Interviewer: The target is a SAM-dependent methyltransferase from Streptomycetaceae.

Target sequence: MLIAKAVCRELELAVCDGPVVRLREGVDPVVADGVHRVLTRSGACWSFRQRAYVFADLYPSGRAAELVERIVARRCAVPRPDRGVVSCPQSIAELLWSEIPHGEGMEALEPSAGHGVLAAEGAARGWVMDCYEIDGDRAADITRAGIARTVGTADFLTIEARAEYDAVVMYPPHRRNVAVEHILHAHRFLRPGGVLGALVSIGIENTAGPAGRKFQELLKCSSYIHVLDDHDFEDGYLLSPTGLRLRAQLLYLYADDAQG

Starting binder sequence: MKLDYVDVEIDGNKIRLILKDDEVLRILREKYEKSKEKNNGNKLTENGLSLPASKETLKALKAFARHASASSKKREEAIKEFKKLI

Computed backbone of the complex, before any changes:
Amino acid sequence: MLIAKAVCRELELAVCDGPVVRLREGVDPVVADGVHRVLTRSGACWSFRQRAYVFADLYPSGRAAELVERIVARRCAVPRPDRGVVSCPQSIAELLWSEIPHGEGMEALEPSAGHGVLAAEGAARGWVMDCYEIDGDRAADITRAGIARTVGTADFLTIEARAEYDAVVMYPPHRRNVAVEHILHAHRFLRPGGVLGALVSIGIENTAGPAGRKFQELLKCSSYIHVLDDHDFEDGYLLSPTGLRLRAQLLYLYADDAQG
Amino acid sequence: MKLDYVDVEIDGNKIRLILKDDEVLRILREKYEKSKEKNNGNKLTENGLSLPASKETLKALKAFARHASASSKKREEAIKEFKKLI
Repeated sequence: MLIAKAVCRELELAVCDGPVVRLREGVDPVVADGVHRVLTRSGACWSFRQRAYVFADLYPSGRAAELVERIVARRCAVPRPDRGVVSCPQSIAELLWSEIPHGEGMEALEPSAGHGVLAAEGAARGWVMDCYEIDGDRAADITRAGIARTVGTADFLTIEARAEYDAVVMYPPHRRNVAVEHILHAHRFLRPGGVLGALVSIGIENTAGPAGRKFQELLKCSSYIHVLDDHDFEDGYLLSPTGLRLRAQLLYLYADDAQG
Repeated sequence: MKLDYVDVEIDGNKIRLILKDDEVLRILREKYEKSKEKNNGNKLTENGLSLPASKETLKALKAFARHASASSKKREEAIKEFKKLI
């Protein structure tokens, strides 16, 4: 679908700084809405803090100007295969799995799998992997890669828990309260003696509210944390969808034996 | 002072062990007091005890964390192995 010439003109006048696109002040609301739609369909997210559109997957050195030029030349969005999802770095996936005991034919789950980076590493290590991913295109990509036994296209929080996995590996949404909800739910999928490994933001253990308190009780039963630094990956940080640097850590939770 | 976790530092890596076992915490506090007399880099924090540790001690602490809510037998075995490394 072709975008209006007025939208193209505003994109030509926008200021691009690396992954960031900033519109002029005072843009007509109808035109601004058109800009919003085409940039977000091309993989950008609006950042309230920066008051700009950010292509987070272009960090550290990618240039949004090149994408904007392509959008203007085509007069439509540029398809982006990664769809703005920030994937777990491969080196961190390897580190996460290195702390999980392996046995032939053991079964593991990656909820909210994104592009399936953790599942791919598990499969390479001989795990039987199941995945859930809410986005149908990403779920289909995981299926085509042949790395998972099953891929469910669903919101993971809606799936009835069954304690059927030896491990759960996850990189949940970066917001602490959402991440905690996903972890609490995922923990219920573990067999007795199973282990959950998660890539999460620093300070998740201090999450407020009823879910946060439940999470803190779970942490005190059987857990440990590995705080990531520069030696674990290039900068020791993850980028949020808006390009903010986030300090990260690996969290390990263990399921009780079947006494429970 | 309230001790909710133990920070362990090896080769610049920081591991936080959230432990809810009074026996293990007592053993770690006792070791801290002895090493405080030797001035070997241990410190108390507002939320726990931080100490430099060997890779063998870290391995033992991780094994204990895995079995902290396990059956009495597995927990006792993990404590016994941990005591050997102290």

The structures and the outcomes of all the mutations discussed here are computed predictions, not laboratory measurements, so whether any design really binds is unknown. Take the binder mutation Ala70→Val on the starting design. How does it fare?

Designer: It is expected to hurt, so the starting design remains the running best. Position 70 is in a loop. Valine is bulkier than alanine, but neither version is placed reliably against the target, so the contacts can't explain the result.

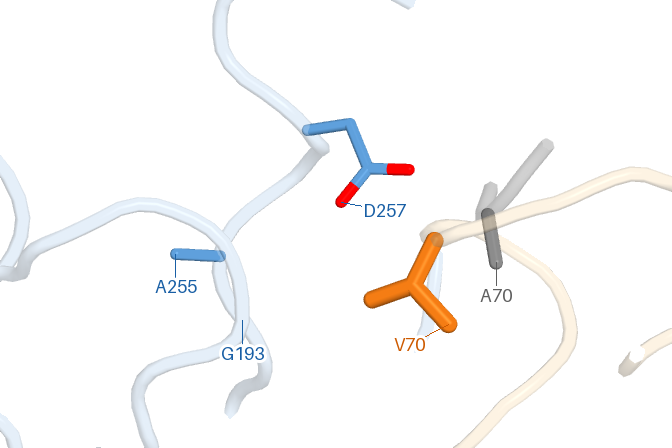
Close-up of Ala70→Val in the binder, with the old side chain gray, the new one orange and target residues Gly193, Ala255 and Asp257 blue. These views use one predicted model apiece and draw its polar contacts as dashes; the discussion ignores those that don't recur across predictions.

Interviewer: What about Asn40→Glu with Ala65→Met, again on the starting design?

Designer: Predicted affinity falls, and the double mutant is set aside. Asn40 is in a loop, where glutamate adds negative charge; Ala65 is in the second helix, where methionine adds a long nonpolar side chain. With no dependable pose before or after, neither mutation can be singled out.

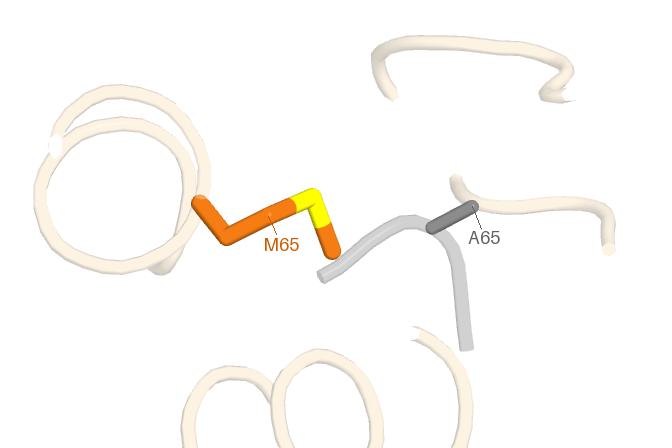
Close-up of Ala65→Met, with the old binder laid onto the new pose and no target residue near enough to draw.

Interviewer: Now four together: Lys14→Ser, Leu17→Ile, Arg66→Tyr and Lys74→Asn.

Designer: This mutant is expected to hurt, and the starting design stays in front. Positions 14 and 17 are in the second strand, 66 in the second helix and 74 in the third. Three of the changes remove a positive charge, which might matter, but the model gives no reliable contacts to test that idea.

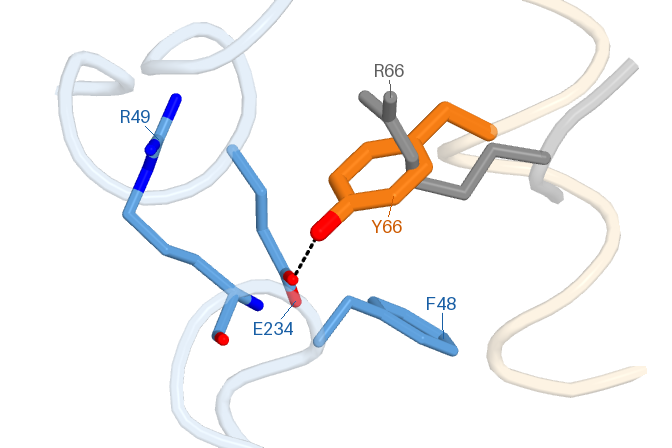
Close-up of Arg66→Tyr, with the old binder laid onto the new pose and target residues Phe48, Arg49 and Glu234 drawn.

Interviewer: Arg16→Ile, Thr45→Glu, Ala65→Leu and Ala68→Val?

Designer: Another fall in predicted affinity; the running best is unchanged. Arg16 and Thr45 are in strands, Ala65 in the second helix and Ala68 in a loop. The set trades a charge for a nonpolar chain at 16, adds a negative charge at 45 and enlarges two alanines. The binder still has no trustworthy position on the target, so the cause stays open.

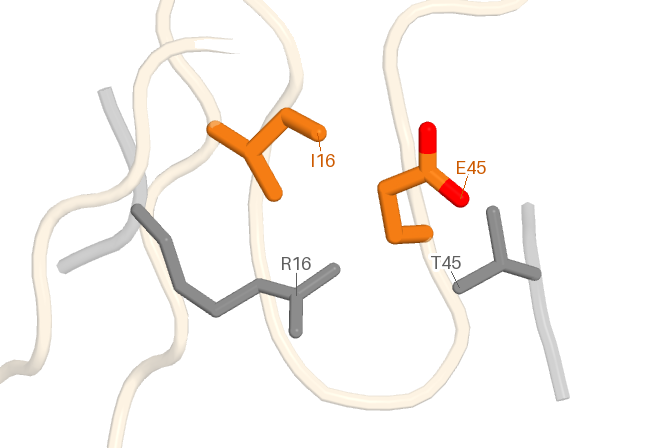
Close-up of Arg16→Ile and Thr45→Glu, with the old binder laid onto the new pose and no target residue near enough to draw.

Interviewer: And Asn13→Gln, Ile18→Thr, Lys62→Met and Ala65→Met, still on the starting design?

Designer: The mutant is expected to hurt and is dropped. Two changes are in the second strand, at 13 and 18, and two in the second helix, at 62 and 65. Ile18→Thr gives up nonpolar surface and Lys62→Met gives up a charge, but without a settled pose neither loss can be tied to the result.

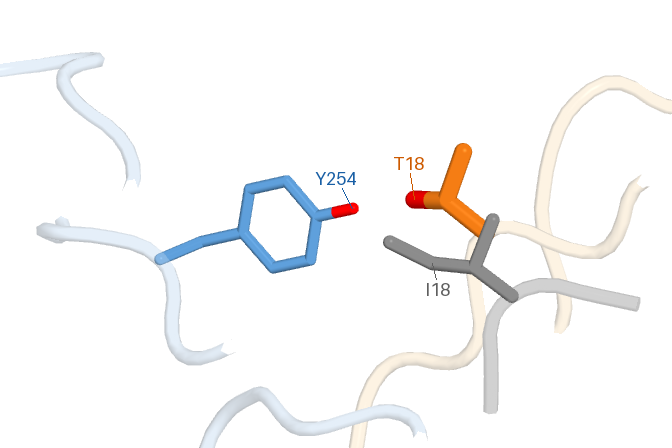
Close-up of Ile18→Thr, with the old binder laid onto the new pose and target residue Tyr254 drawn.

Interviewer: Try a single mutation in that second strand: Ile15→Tyr.

Designer: It is expected to help, and this mutant becomes the running best. Isoleucine has no dependable contacts in the model, whereas tyrosine lies against the target's His226. Tyrosine probably suits the spot because its aromatic ring can pack on the histidine while its hydroxyl tolerates polar surroundings.

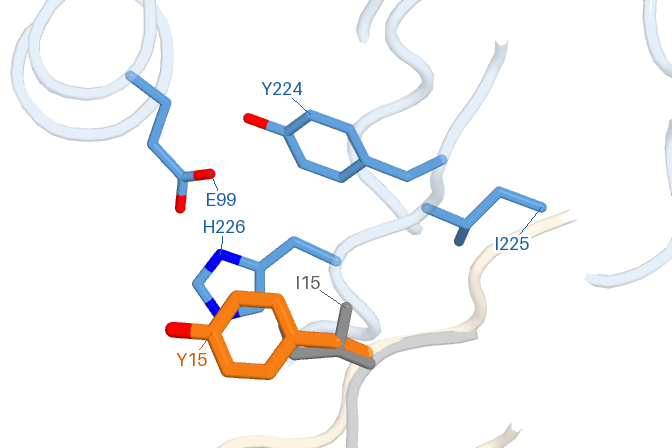
Close-up of Ile15→Tyr, with target residues Glu99, Tyr224, Ile225 and His226 drawn.

Interviewer: With Tyr15 in place, what do Asp4→Lys and Leu17→Phe do?

Designer: Predicted affinity rises by a large margin, and the double mutant is the new running best. Position 17, in the second strand, rests on the target's Tyr224 both before and after; phenylalanine may simply offer that tyrosine a better, aromatic partner. Position 4 is in a loop and has no steady contact either way. The model also loses packing between the binder's Met1 and the target's Lys220. Since the two mutations arrive together, the gain can't be assigned to either.

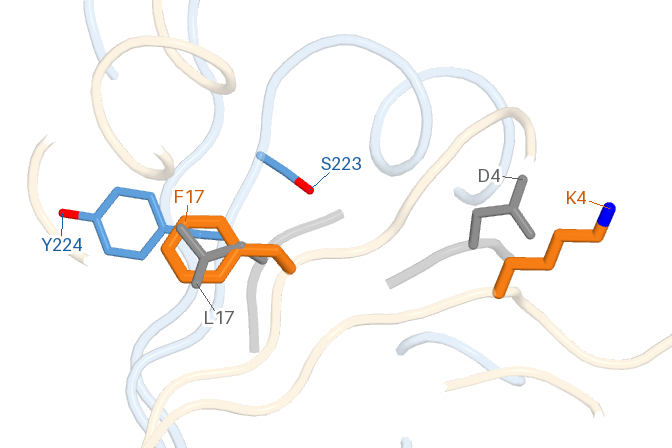
Close-up of Leu17→Phe and Asp4→Lys, with target residues Ser223 and Tyr224 drawn.

Interviewer: Next to Phe17 is Arg16. What if it becomes glutamine, Arg16→Gln?

Designer: The modelled interface deteriorates, so the arginine stays. Yet the listed contact is the same for both: the binder's backbone at 16 pairs with the backbone of the target's Ile225. That contact doesn't explain the loss. The missing positive charge is a possible reason, no more.

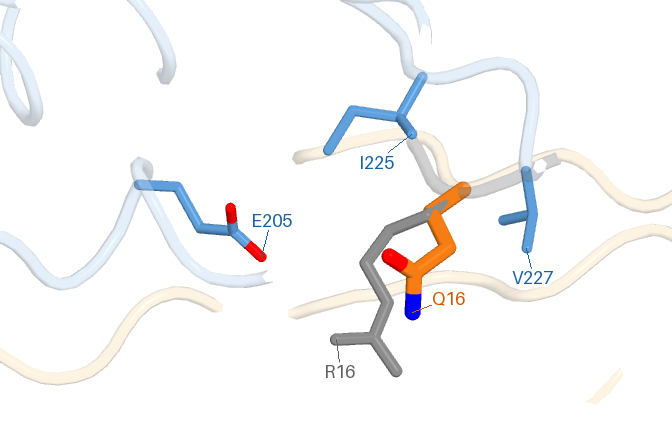
Close-up of Arg16→Gln, with target residues Glu205, Ile225 and Val227 drawn.

Interviewer: Ile10→Val together with Asn39→Gly?

Designer: Predicted affinity barely moves, and the running best is kept. Ile10 is in the first strand and Asn39 in a loop, and neither position has a steady contact with the target in either version. Small changes away from the interface would be expected to matter little.

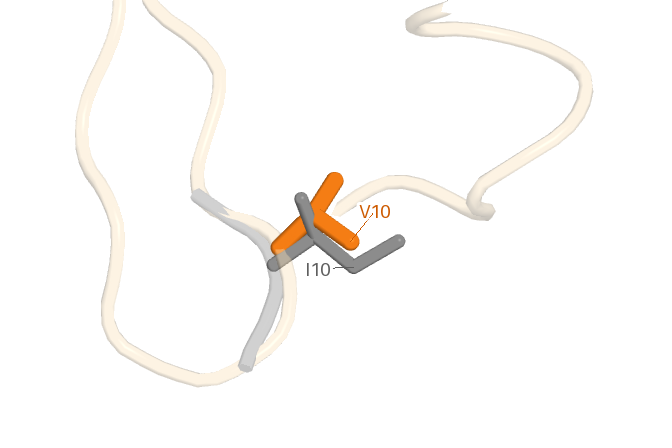
Close-up of Ile10→Val, with no target residue near enough to draw.

Interviewer: Asn40→Glu appeared earlier with a partner. What does it do alone on the running best?

Designer: Essentially nothing, by prediction, and it isn't carried forward. This loop position has no steady target contact as asparagine or as glutamate, so the added negative charge probably has nothing close by to act on.

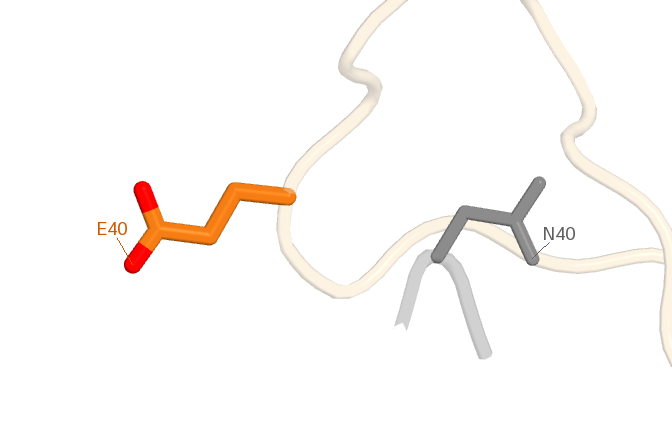
Close-up of Asn40→Glu, with the old binder laid onto the new pose and no target residue near enough to draw.

Interviewer: Now Leu3→Trp, Arg16→Glu, Arg66→Glu and Ala70→Val.

Designer: This mutant is expected to hurt badly, and the running best stands. Before the change, Leu3 packs on the target's Glu205, Gln216 and Lys220, Arg16 pairs through its backbone with Ile225, Arg66 lies against Tyr254, and Ala70 only grazes Cys221. Afterwards the model no longer places the binder reliably. Two charge reversals and a much larger side chain at 3 could each contribute, but the set can't be untangled.

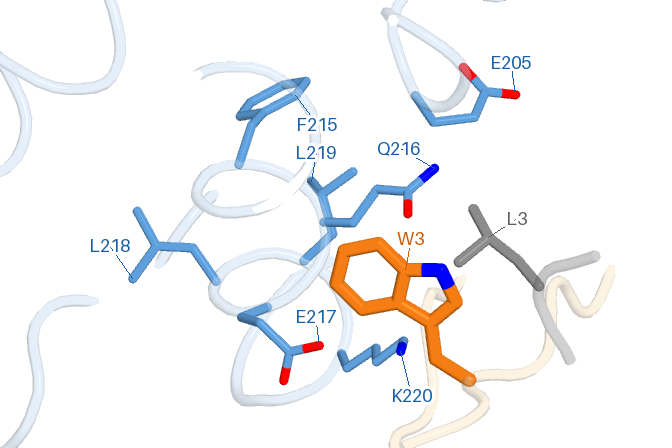
Close-up of Leu3→Trp, with the mutant laid onto the earlier design's pose and target residues Glu205, Gln216, Leu219 and Lys220 among those drawn.

Interviewer: Go back to position 15. What does Tyr15→Leu do?

Designer: Predicted affinity falls sharply, and Tyr15 is retained. In the running best, the tyrosine hydrogen-bonds to the target's Glu99 and packs on Tyr224 and His226. Leucine keeps the packing but loses the hydrogen bond. As this is a single mutation, the comparison is clean: nonpolar bulk alone appears not to be enough here.

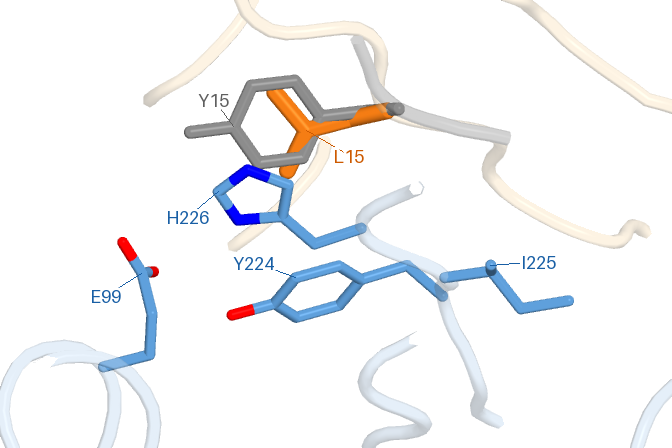
Close-up of Tyr15→Leu, with target residues Glu99, Tyr224, Ile225 and His226 drawn.

Interviewer: Leu3→Phe with Ala65→Val?

Designer: No real change is predicted, so the running best isn't replaced. Phe3 keeps leucine's contacts with the target's Glu205, Gln216 and Lys220 and adds Leu219. Val65 packs on Ser222, Ser223 and Tyr254, while the backbone hydrogen bond from 65 to Ser222 disappears. Elsewhere, Met1 gains packing on Lys220 and Ile18 loses it. Gains and losses may roughly cancel.

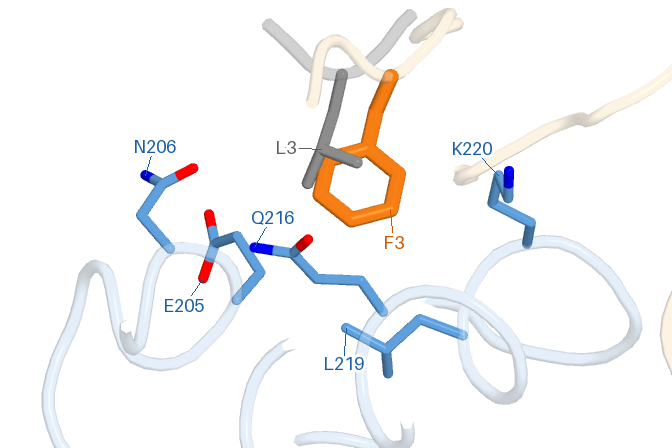
Close-up of Leu3→Phe, with target residues Glu205, Asn206, Gln216, Leu219 and Lys220 drawn.

Interviewer: And Asn13→Thr with Lys20→Gln?

Designer: It is expected to hurt; both original residues stay. Asn13, in the second strand, hydrogen-bonds to the target's His226, while threonine only packs against it. At loop position 20, lysine and glutamine both lie along the target's Lys220. Ile18 also loses its packing on Lys220. The lost hydrogen bond is a plausible factor, but the two mutations weren't separated.

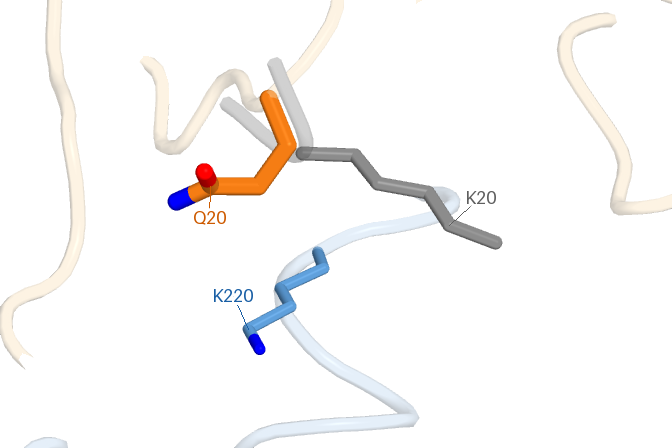
Close-up of Lys20→Gln, with target residue Lys220 drawn.

Interviewer: Leu25→Lys, Ser54→Asn, Ala65→Met and Glu77→Lys, all at once?

Designer: The modelled interface improves, and this mutant becomes the running best. Of the four positions, only 65 touches the target: alanine's backbone hydrogen bond to Ser222 gives way to methionine packing on Ser222, Tyr224 and Tyr254. Its longer nonpolar side chain probably covers more of that surface. Elsewhere, Ile18 gains backbone pairing with Ser223 and Lys74 packs on Asp257, while Ile18 and Lys20 lose packing on Lys220. The other three positions have no steady contacts, but their share can't be excluded.

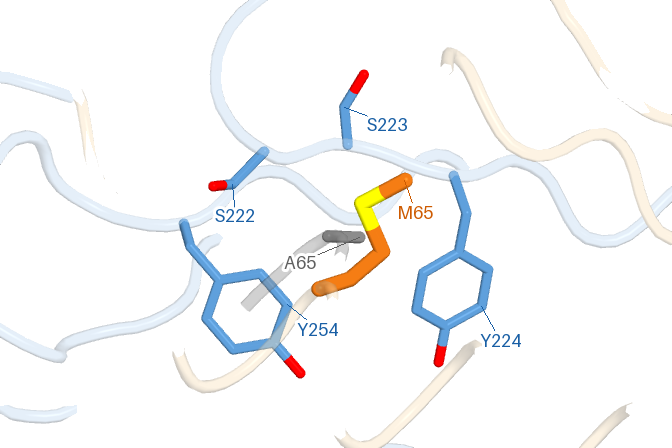
Close-up of Ala65→Met, with target residues Ser222, Ser223, Tyr224 and Tyr254 drawn.

Interviewer: Which design finishes as the overall best?

Designer: That last mutant, whose predicted affinity is far above the starting design's. It combines Asp4→Lys, Ile15→Tyr, Leu17→Phe, Leu25→Lys, Ser54→Asn, Ala65→Met and Glu77→Lys, and the model now places it with confidence.

Final binder sequence: MKLKYVDVEIDGNKYRFILKDDEVKRILREKYEKSKEKNNGNKLTENGLSLPANKETLKALKAFMRHASASSKKREKAIKEFKKLI

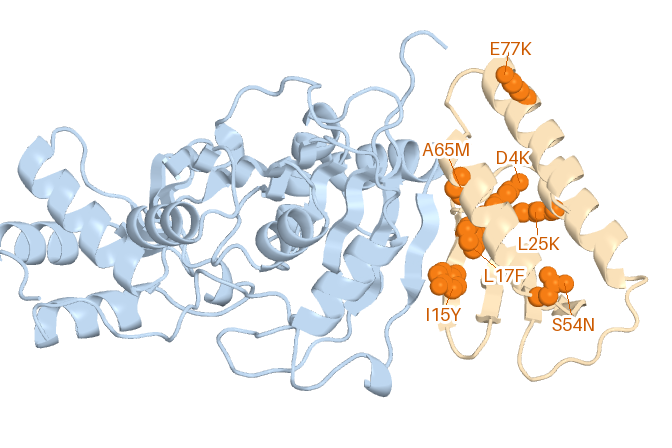
The whole final complex, with the target pale blue, the binder pale orange and the side chains that differ from the start shown as orange spheres.

Interviewer: So what does this target want from a binder?

Designer: The predictions favor a strand, binder residues 14 to 18, paired with the target's strand around Ser223 to Val227. Position 15 wants tyrosine: isoleucine and leucine both do worse in single comparisons. Position 17 seems to favor phenylalanine against Tyr224, though that gain came alongside Asp4→Lys. Arginine is the safest choice at 16; glutamine alone is predicted to hurt, and isoleucine and glutamate appear only in losing groups.

Beside the strand, position 65 seems to want a nonpolar side chain that reaches Tyr224 and Tyr254. Methionine is in the best design, but it also sat in two losing groups built on the unplaced start, so its value is provisional. Leu3 packs well, and phenylalanine there brought no clear gain.

Positive charge suits the edges: in the final model, Lys62 pairs with Glu99 and Lys74 with Asp257, while Arg75 hydrogen-bonds to the backbone of Cys221. Replacements at 62 and 74 were tried only in losing groups, so that support is indirect.

What to avoid, by these predictions, is a purely nonpolar residue at 15, loss of the charge at 16 and, at least on the starting design, valine at 70. Changes at 10, 39 and 40 look nearly neutral, so effort is better spent on the residues facing the target.